Fitting a minibinder to the loops of NapF

A surface made largely of loops poses a mixed chemical problem: a partner must cover its nonpolar groups while replacing the hydrogen bonds that its exposed backbone makes with water. The site on the ferredoxin-type protein NapF, from Rhodobacterales, was of this kind.

The target sequence was: MTLTRRHLLGGRVEPPPPPPLPRPPWMAEPSACTFCGLCARACPEGIVTTGGLPAIEFHAACTFCGACAEACPEPVFDRGLPPFRHRVLLGEGCLPRLGVTCGSCADICPEAAIRLRPRLGGPPLPALDAAACTGCGACLAACPGDAILILPAEEPPRHG

The starting minibinder, of 94 residues, was: QLREIMENPEFPSNSPEGREEFAREIARNRPRLREMLRRDFPYPEERVDTIRSLKRVLERNRDVLGSEYEDVMRDLEELEREAERELREYRRRQ

Computed backbone of the complex, before any changes:
Amino acid sequence: MTLTRRHLLGGRVEPPPPPPLPRPPWMAEPSACTFCGLCARACPEGIVTTGGLPAIEFHAACTFCGACAEACPEPVFDRGLPPFRHRVLLGEGCLPRLGVTCGSCADICPEAAIRLRPRLGGPPLPALDAAACTGCGACLAACPGDAILILPAEEPPRHG
Amino acid sequence: QLREIMENPEFPSNSPEGREEFAREIARNRPRLREMLRRDFPYPEERVDTIRSLKRVLERNRDVLGSEYEDVMRDLEELEREAERELREYRRRQ
């Protein structure tokens, strides 16, 4: 078995269930999908997956090129919407939170949405400016602690 | 596995024949759909969307399924309701 970075760093307990994978940009109506796989074949970064509804594995950033939406023969995508509604979270495995200097996510972010905040008593912590974040996923591939999560958009009010 | 059916390039193709064969394979696996959907799509939101997508594929291929259509659709409708309840519960906990 090829070991993950978490496993090699002392694999910390039973891993939690992985979060749901994010969907390709502009995907508005997943239930219209017919599982044809054309969006995955069209993605030049190779990050769109098959085997169900399309998802993204962010081993590279989304470049917002639109090839997935253009390839889809069904009313799944709507380019008039924001590309992503998911949120990016800097989670507990973040190395600075464990006392180790790191700035990989800030270095790679094309929008400079992640900045290191100095603090007393430890290395600077990364802080995400959600308003600047496009959701492109570049930081996920760069994180040595695999600490960055993609979460669904905030839930609407309890009874929207 | 349901994922393997969905990944087969011969089934989920853009050809009418590929779509027809995919629909037949789903109907053929009718007794195992509940197990397969829960195993491969444990998250309720994804499972709801997947079931709805499967229903759409089957509806478009109703003619080739014949009498199997009603049986598999009934099962999928039940599974959809179950997943929708689970999704509502999941959202309350967020």
């Amino acid at each position: 078995m090829t070991l993950t970075r978490r496993h090699l760093l002392g694999g910390r307990v039973e891993p939690p269930p992985p979060p749901p994978l994010p969907r390709p940009p502009w995907m508005a109506e997943p239930s219209a999908c017919t599982f044809c796989g054309l969006c995955a074949r069209a993605c030049p970064e190779g990050i769109v997956t098959t085997g169900g509804l399309p998802a993204i594995e962010f081993h590279a950033a989304c470049t917002f090129c639109g090839a997935c939406a253009e390839a889809c023969p069904e009313p799944v995508f709507d380019r008039g919407l924001p590309p992503f509604r998911h949120r990016v979270l800097l989670g507990e495995g973040c190395l600075p939170r464990l006392g180790v200097t790191c700035g990989s996510c800030a270095d790679i972010c094309p929008e400079a949405a992640i900045r290191l905040r100095p603090r007393l008593g430890g290395p600077p912590l990364p802080a995400l400016d959600a308003a600047a974040c496009t959701g492109c996923g570049a930081c996920l591939a760069a994180c040595p602690g695999d600490a960055i999560l993609i979460l669904p958009a905030e839930e609407p009010p309890r009874h929207g | 596995q349901l994922r393997e059916i969905m990944e087969n390039p011969e089934f989920p193709s853009n050809s009418p024949e590929g779509r027809e064969e995919f629909a037949r394979e789903i109907a053929r696996n009718r007794p195992r759909l509940r197990e397969m959907l829960r195993r491969d799509f444990p998250y309720p939101e994804e499972r709801v969307d997947t079931i709805r997508s499967l229903k759409r594929v089957l509806e478009r291929n109703r003619d080739v399924l014949g009498s199997e259509y009603e049986d598999v659709m009934r099962d999928l409708e039940e599974l959809e309701r179950e997943a929708e309840r689970e999704l509502r519960e999941y959202r309350r906990r967020q």

Each round applied several swaps together to the best design so far, the incumbent. All structures and binding effects, however plausible, were computed rather than measured.

The first round changed Glu7 to Leu in helix 1 and Phe41 to Met in a loop, and in a word the prediction was neutral. Leu7 lay against target Gly51 as glutamate had. Met41 only grazed target Gly52, which the ring had covered, while binder Pro42 reached target Pro18, perhaps compensating. Neither swap was kept.

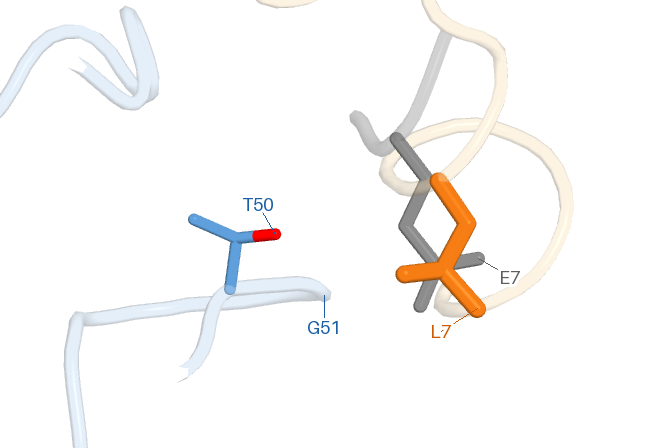
Glu7 to Leu beside target Thr50 and Gly51, with the old side chain gray, the new one orange and target residues blue. These views use one predicted model apiece and draw its polar contacts as dashes; the text goes by what most predictions agree on, which may be fewer bonds.

With Phe22 to Tyr in helix 2 and Arg56 to Gln in helix 3, engagement was expected to be impaired. Tyr22 still met target Phe35, and Gln56 hydrogen-bonded to the target backbone at Ala32 as well as Ser31. The contacts did not explain the loss, and the starting design stood.

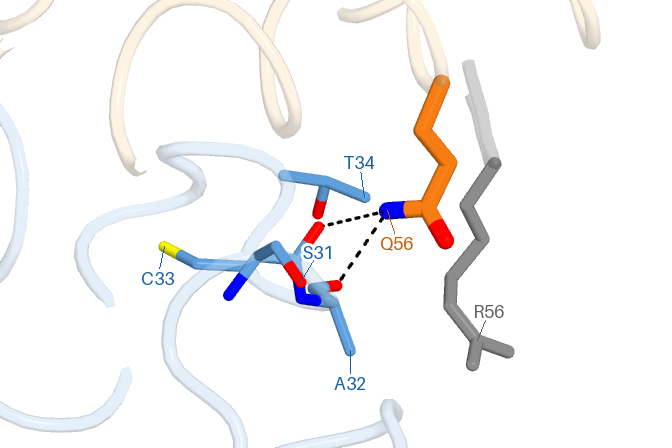
Arg56 to Gln beside target Ser31 and Ala32.

Predicted binding after Glu46 to Lys, Leu54 to Gly and Val57 to Leu in helix 3, with Arg91 to Lys in helix 4, was far weaker. The variant could not be placed reliably and was dropped. Glycine removed a side chain that had rested on target Phe35 and may have loosened the helix, while lysine brought positive charge to a position near target Arg23.

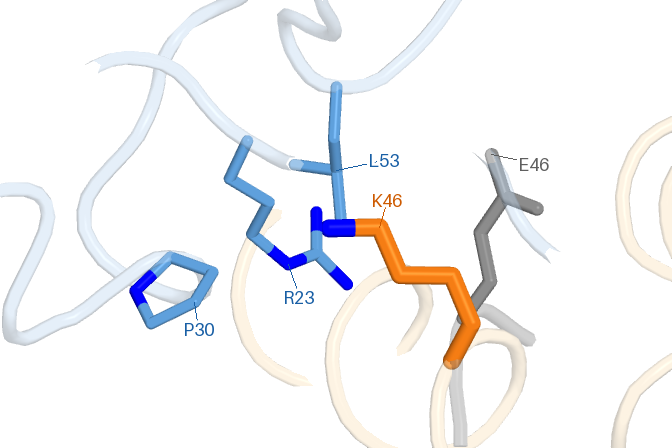
Glu46 to Lys, overlaid on the earlier design's pose, near target Arg23, Pro30 and Leu53.

The variant combining Pro12 to Thr in a loop with Arg60 to Gln in helix 3 showed a gain in predicted affinity and became the incumbent. Thr12 kept target Phe35 but lost Cys36, Gln60 gave up the salt bridge to target Glu74, and binder Arg56 lost its bond to target Ser31. These losses left the gain unexplained.

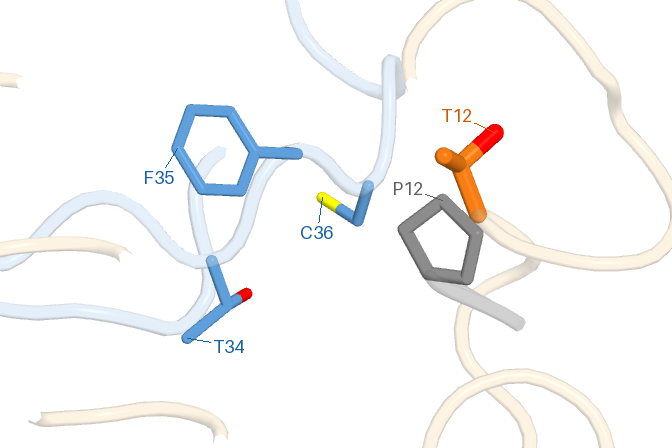
Pro12 to Thr beside target Thr34, Phe35 and Cys36.

The fifth round changed Met6 to Leu, Asn8 to Glu and Pro9 to His in helix 1, and returned Gln60 to Arg; the predicted verdict was better. Leu6 retained target Phe35 and Gly51, Glu8 made no lasting contact, and Arg60 recovered its salt bridge. Unlike proline, His9 touched target Phe35 and bonded to the Thr34 backbone, while binder Glu10 reached target Cys36, Gly37 and Thr50. Removing proline may have let the helix settle against the site. All four swaps were carried forward.

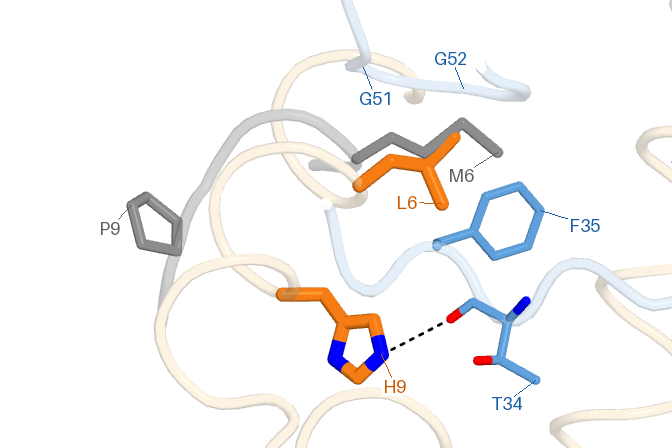
Met6 to Leu and Pro9 to His beside target Thr34, Phe35, Gly51 and Gly52.

Once the binder took on Tyr43 to Thr in a loop and Asp49 to Glu in helix 3, its modelled engagement was severely impaired. Thr43 kept target Pro20 and added a bond to the Pro18 backbone, but Glu49 lacked aspartate's salt bridge to target Arg23, and binder Arg3 no longer lay against target Gly51. The longer acid may have misplaced its charge. Both swaps were discarded.

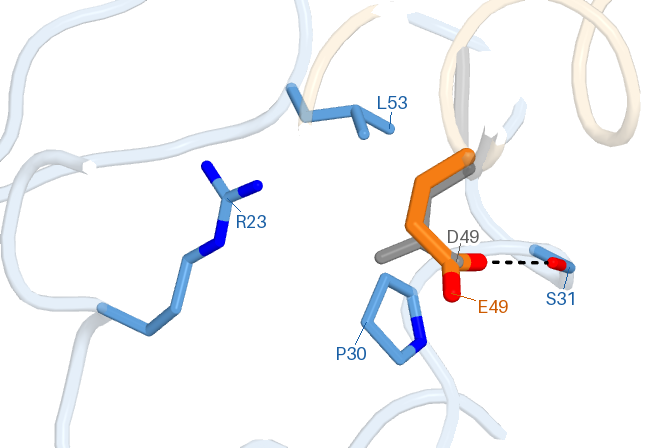
Asp49 to Glu near target Arg23, Pro30 and Leu53.

Computed binding after Leu6 to Ala in helix 1 and Leu54 to Val in helix 3 was much weaker. Val54 still reached target Phe35, but Ala6 did not, and other contacts with target Cys36 and Gly52 disappeared. The shorter side chains probably covered the aromatic ring less well. The incumbent remained.

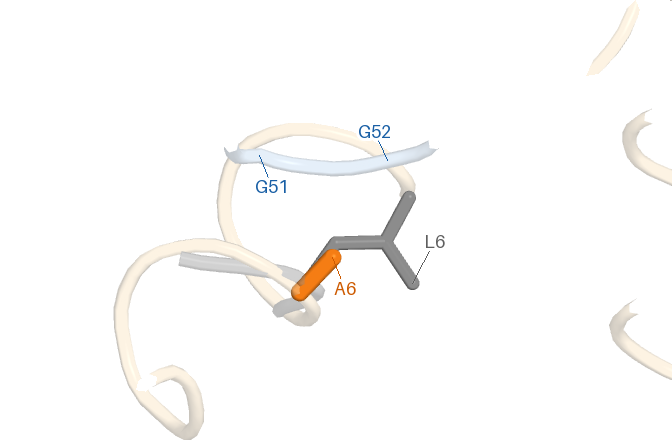
Leu6 to Ala near target Gly51 and Gly52, with the old binder overlaid on the new pose.

Glu10 to Gly and Phe11 to Gln, at the end of helix 1, brought a gain in computed affinity and were adopted. Glutamate's bonds to target Thr50 and Gly51 vanished, as did the His9 hydrogen bond, and Gln11 only brushed the target. However, the binder backbone at Gly10 and Thr12 now bonded to target Arg41, while binder Leu6 reached target Gly52 and binder Asn14 met target Cys36. Glycine's small size plausibly allowed this backbone approach.

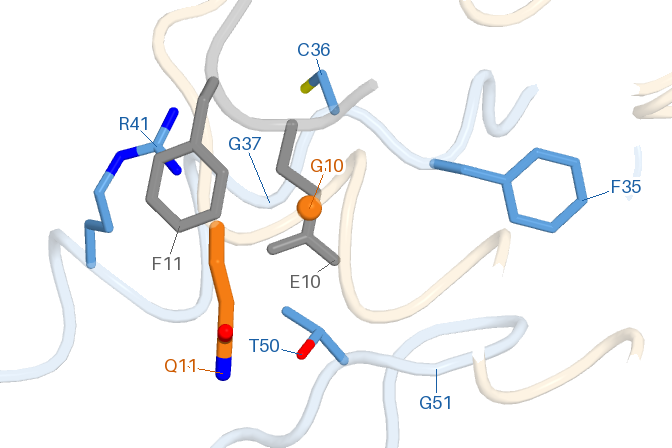
Glu10 to Gly and Phe11 to Gln near target Cys36, Arg41 and Thr50.

The ninth round changed Thr12 to Glu and Gln94 to Gly in loops, and Glu46 to Ala and Arg60 to Lys in helix 3; the prediction was, in short, far worse. Lys60 preserved the bridge to target Glu74, and position 94 stayed out of contact. Ala46, though, forfeited the salt bridge that Glu46 by then made with target Arg23, and the backbone bonds to target Arg41 were lost. These losses seemingly outweighed new contacts from binder Arg56 and Val57, and nothing was retained.

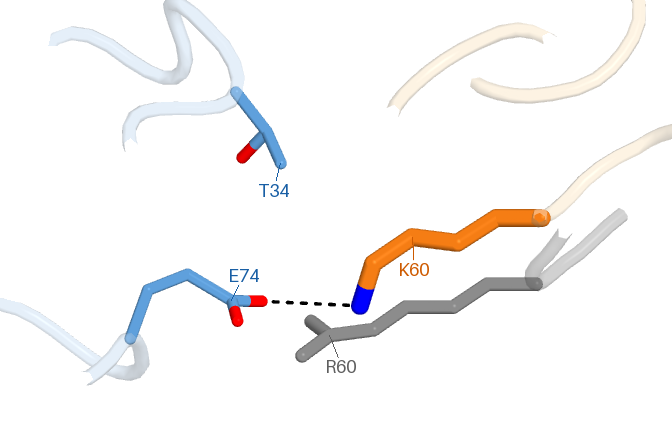
Arg60 to Lys beside target Thr34 and Glu74.

With Glu7 to Asn in helix 1 and Val57 to Leu in helix 3, engagement was predicted to suffer. Asn7 kept the hydrogen bond to target Thr50 but lost that to Gly51. Leu57 scarcely met target Thr34, where valine had sat snugly, suggesting a poorer fit of shape. The pair was set aside.

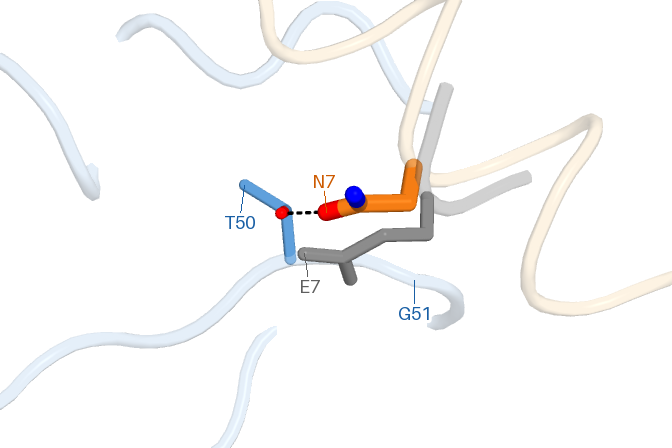
Glu7 to Asn beside target Thr50 and Gly51.

Modelled binding after Leu6 to Phe, Glu7 to Arg and His9 to Phe in helix 1, with Tyr43 to Phe in a loop, was about the same. Phe6 and Phe43 kept their predecessors' partners, Phe9 added target Cys36, and Arg7 lost glutamate's hydrogen bonds. Target Arg41 gained a bond to binder Ser13 and lost that to Thr12. The changes apparently balanced, and the incumbent held.

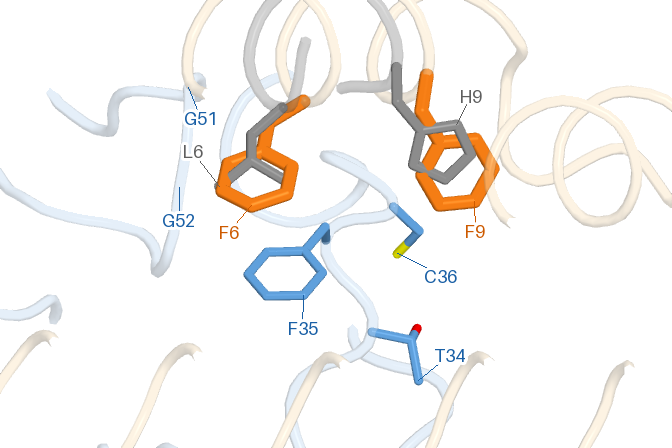
Leu6 to Phe and His9 to Phe near target Phe35, Cys36, Gly51 and Gly52.

The variant bearing Arg3 to Pro in helix 1 and Arg52 to Pro in helix 3 showed a large loss in predicted affinity and was rejected. The prolines still touched target Gly51 and Ser31, respectively, but Arg3's bond to the target backbone was gone, and binder Leu6, Thr12 and Asn14 also lost contacts. Proline lacks an amide hydrogen and may have distorted the helices.

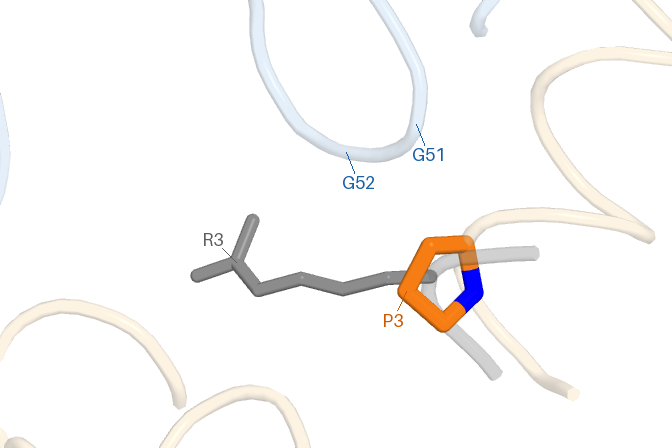
Arg3 to Pro beside target Gly51 and Gly52.

For Glu7 to Ser and His9 to Phe, both in helix 1, the prediction came down to one word: neutral. Ser7 retained only the hydrogen bond to target Thr50, while Phe9 again covered target Cys36 as well as Phe35. Both positions appeared tolerant, but the incumbent was unchanged.

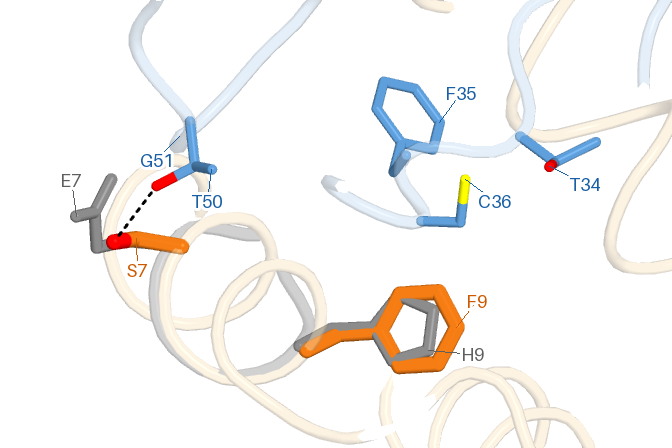
His9 to Phe and Glu7 to Ser near target Phe35, Cys36 and Thr50.

When the binder took on Thr12 to Leu and Asn14 to Ser in a loop, with Thr50 to Ala and Ser53 to Ile in helix 3, its expected engagement was greatly impaired. No dependable pose emerged, and the swaps were dropped. Binder Ser53 had hydrogen-bonded to the target backbone at Pro30, Ser31 and Cys33, which an isoleucine side chain could not do, although the loop swaps may also have contributed.

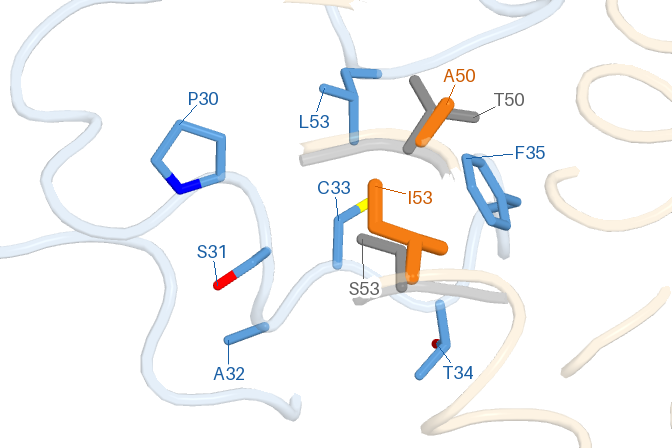
Binder Ser53 to Ile and Thr50 to Ala, overlaid on the earlier design's pose, near target Pro30, Ser31, Cys33 and Phe35.

Predicted binding after Ser53 to Asp and Val57 to Leu, both in helix 3, was far weaker, again without a trustworthy pose. Charged aspartate, like isoleucine, is larger than serine and lacks its hydrogen-bond donor, so the target backbone probably needed a small hydroxyl here. Leu57 had featured in other losses and could have shared responsibility. Neither swap was kept.

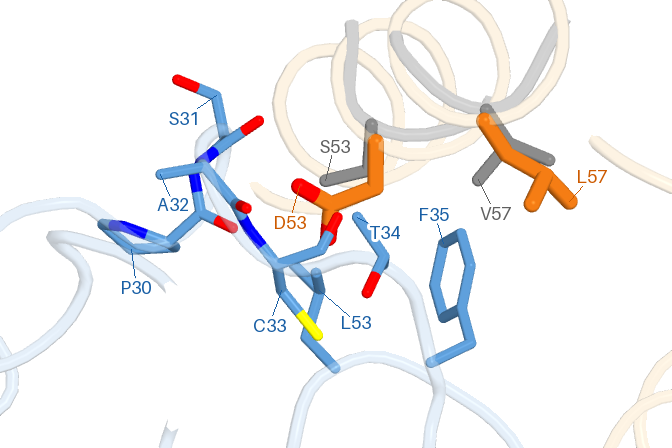
Ser53 to Asp and Val57 to Leu, overlaid on the earlier design's pose, near target Pro30, Ser31, Cys33 and Thr34.

The best design was therefore the incumbent from the eighth round, carrying Met6 to Leu, Asn8 to Glu, Pro9 to His, Glu10 to Gly, Phe11 to Gln and Pro12 to Thr. Its interface was confidently modelled, and it was predicted to bind far better than the start.

Its sequence was: QLREILEEHGQTSNSPEGREEFAREIARNRPRLREMLRRDFPYPEERVDTIRSLKRVLERNRDVLGSEYEDVMRDLEELEREAERELREYRRRQ

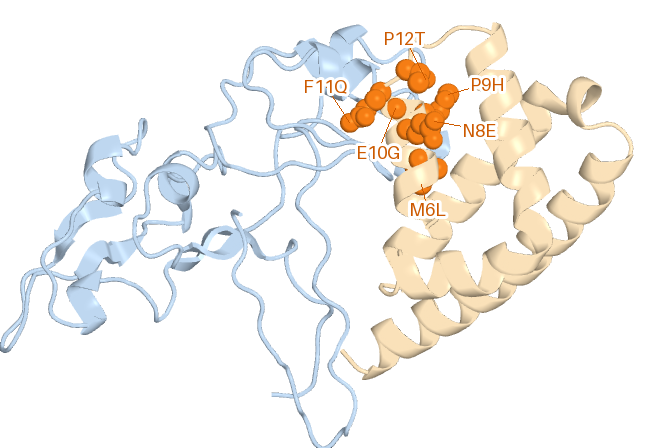
The whole final complex, with the target pale blue, the binder pale orange and side chains that differ from the start as orange spheres.

Because no swap was tested alone, the role of each position remained an inference. The predictions favored enclosing target Phe35 with substantial nonpolar side chains at binder positions 6, 22 and 54 and a ring at position 9. Around that core, they favored binder Ser53 against the target backbone, Val57 against target Thr34, and a glycine at position 10, with nearby backbone available to target Arg41. They also favored a well-placed acid at binder position 46 or 49 for target Arg23, whereas the bridge from Arg60 to target Glu74 seemed dispensable and binder position 7 accepted varied chemistry. They disfavored shrinking binder Leu6 and Leu54, replacing the Ser53 hydroxyl, putting leucine at position 57, leaving target Arg23 unpaired, and introducing proline into the contacting helices.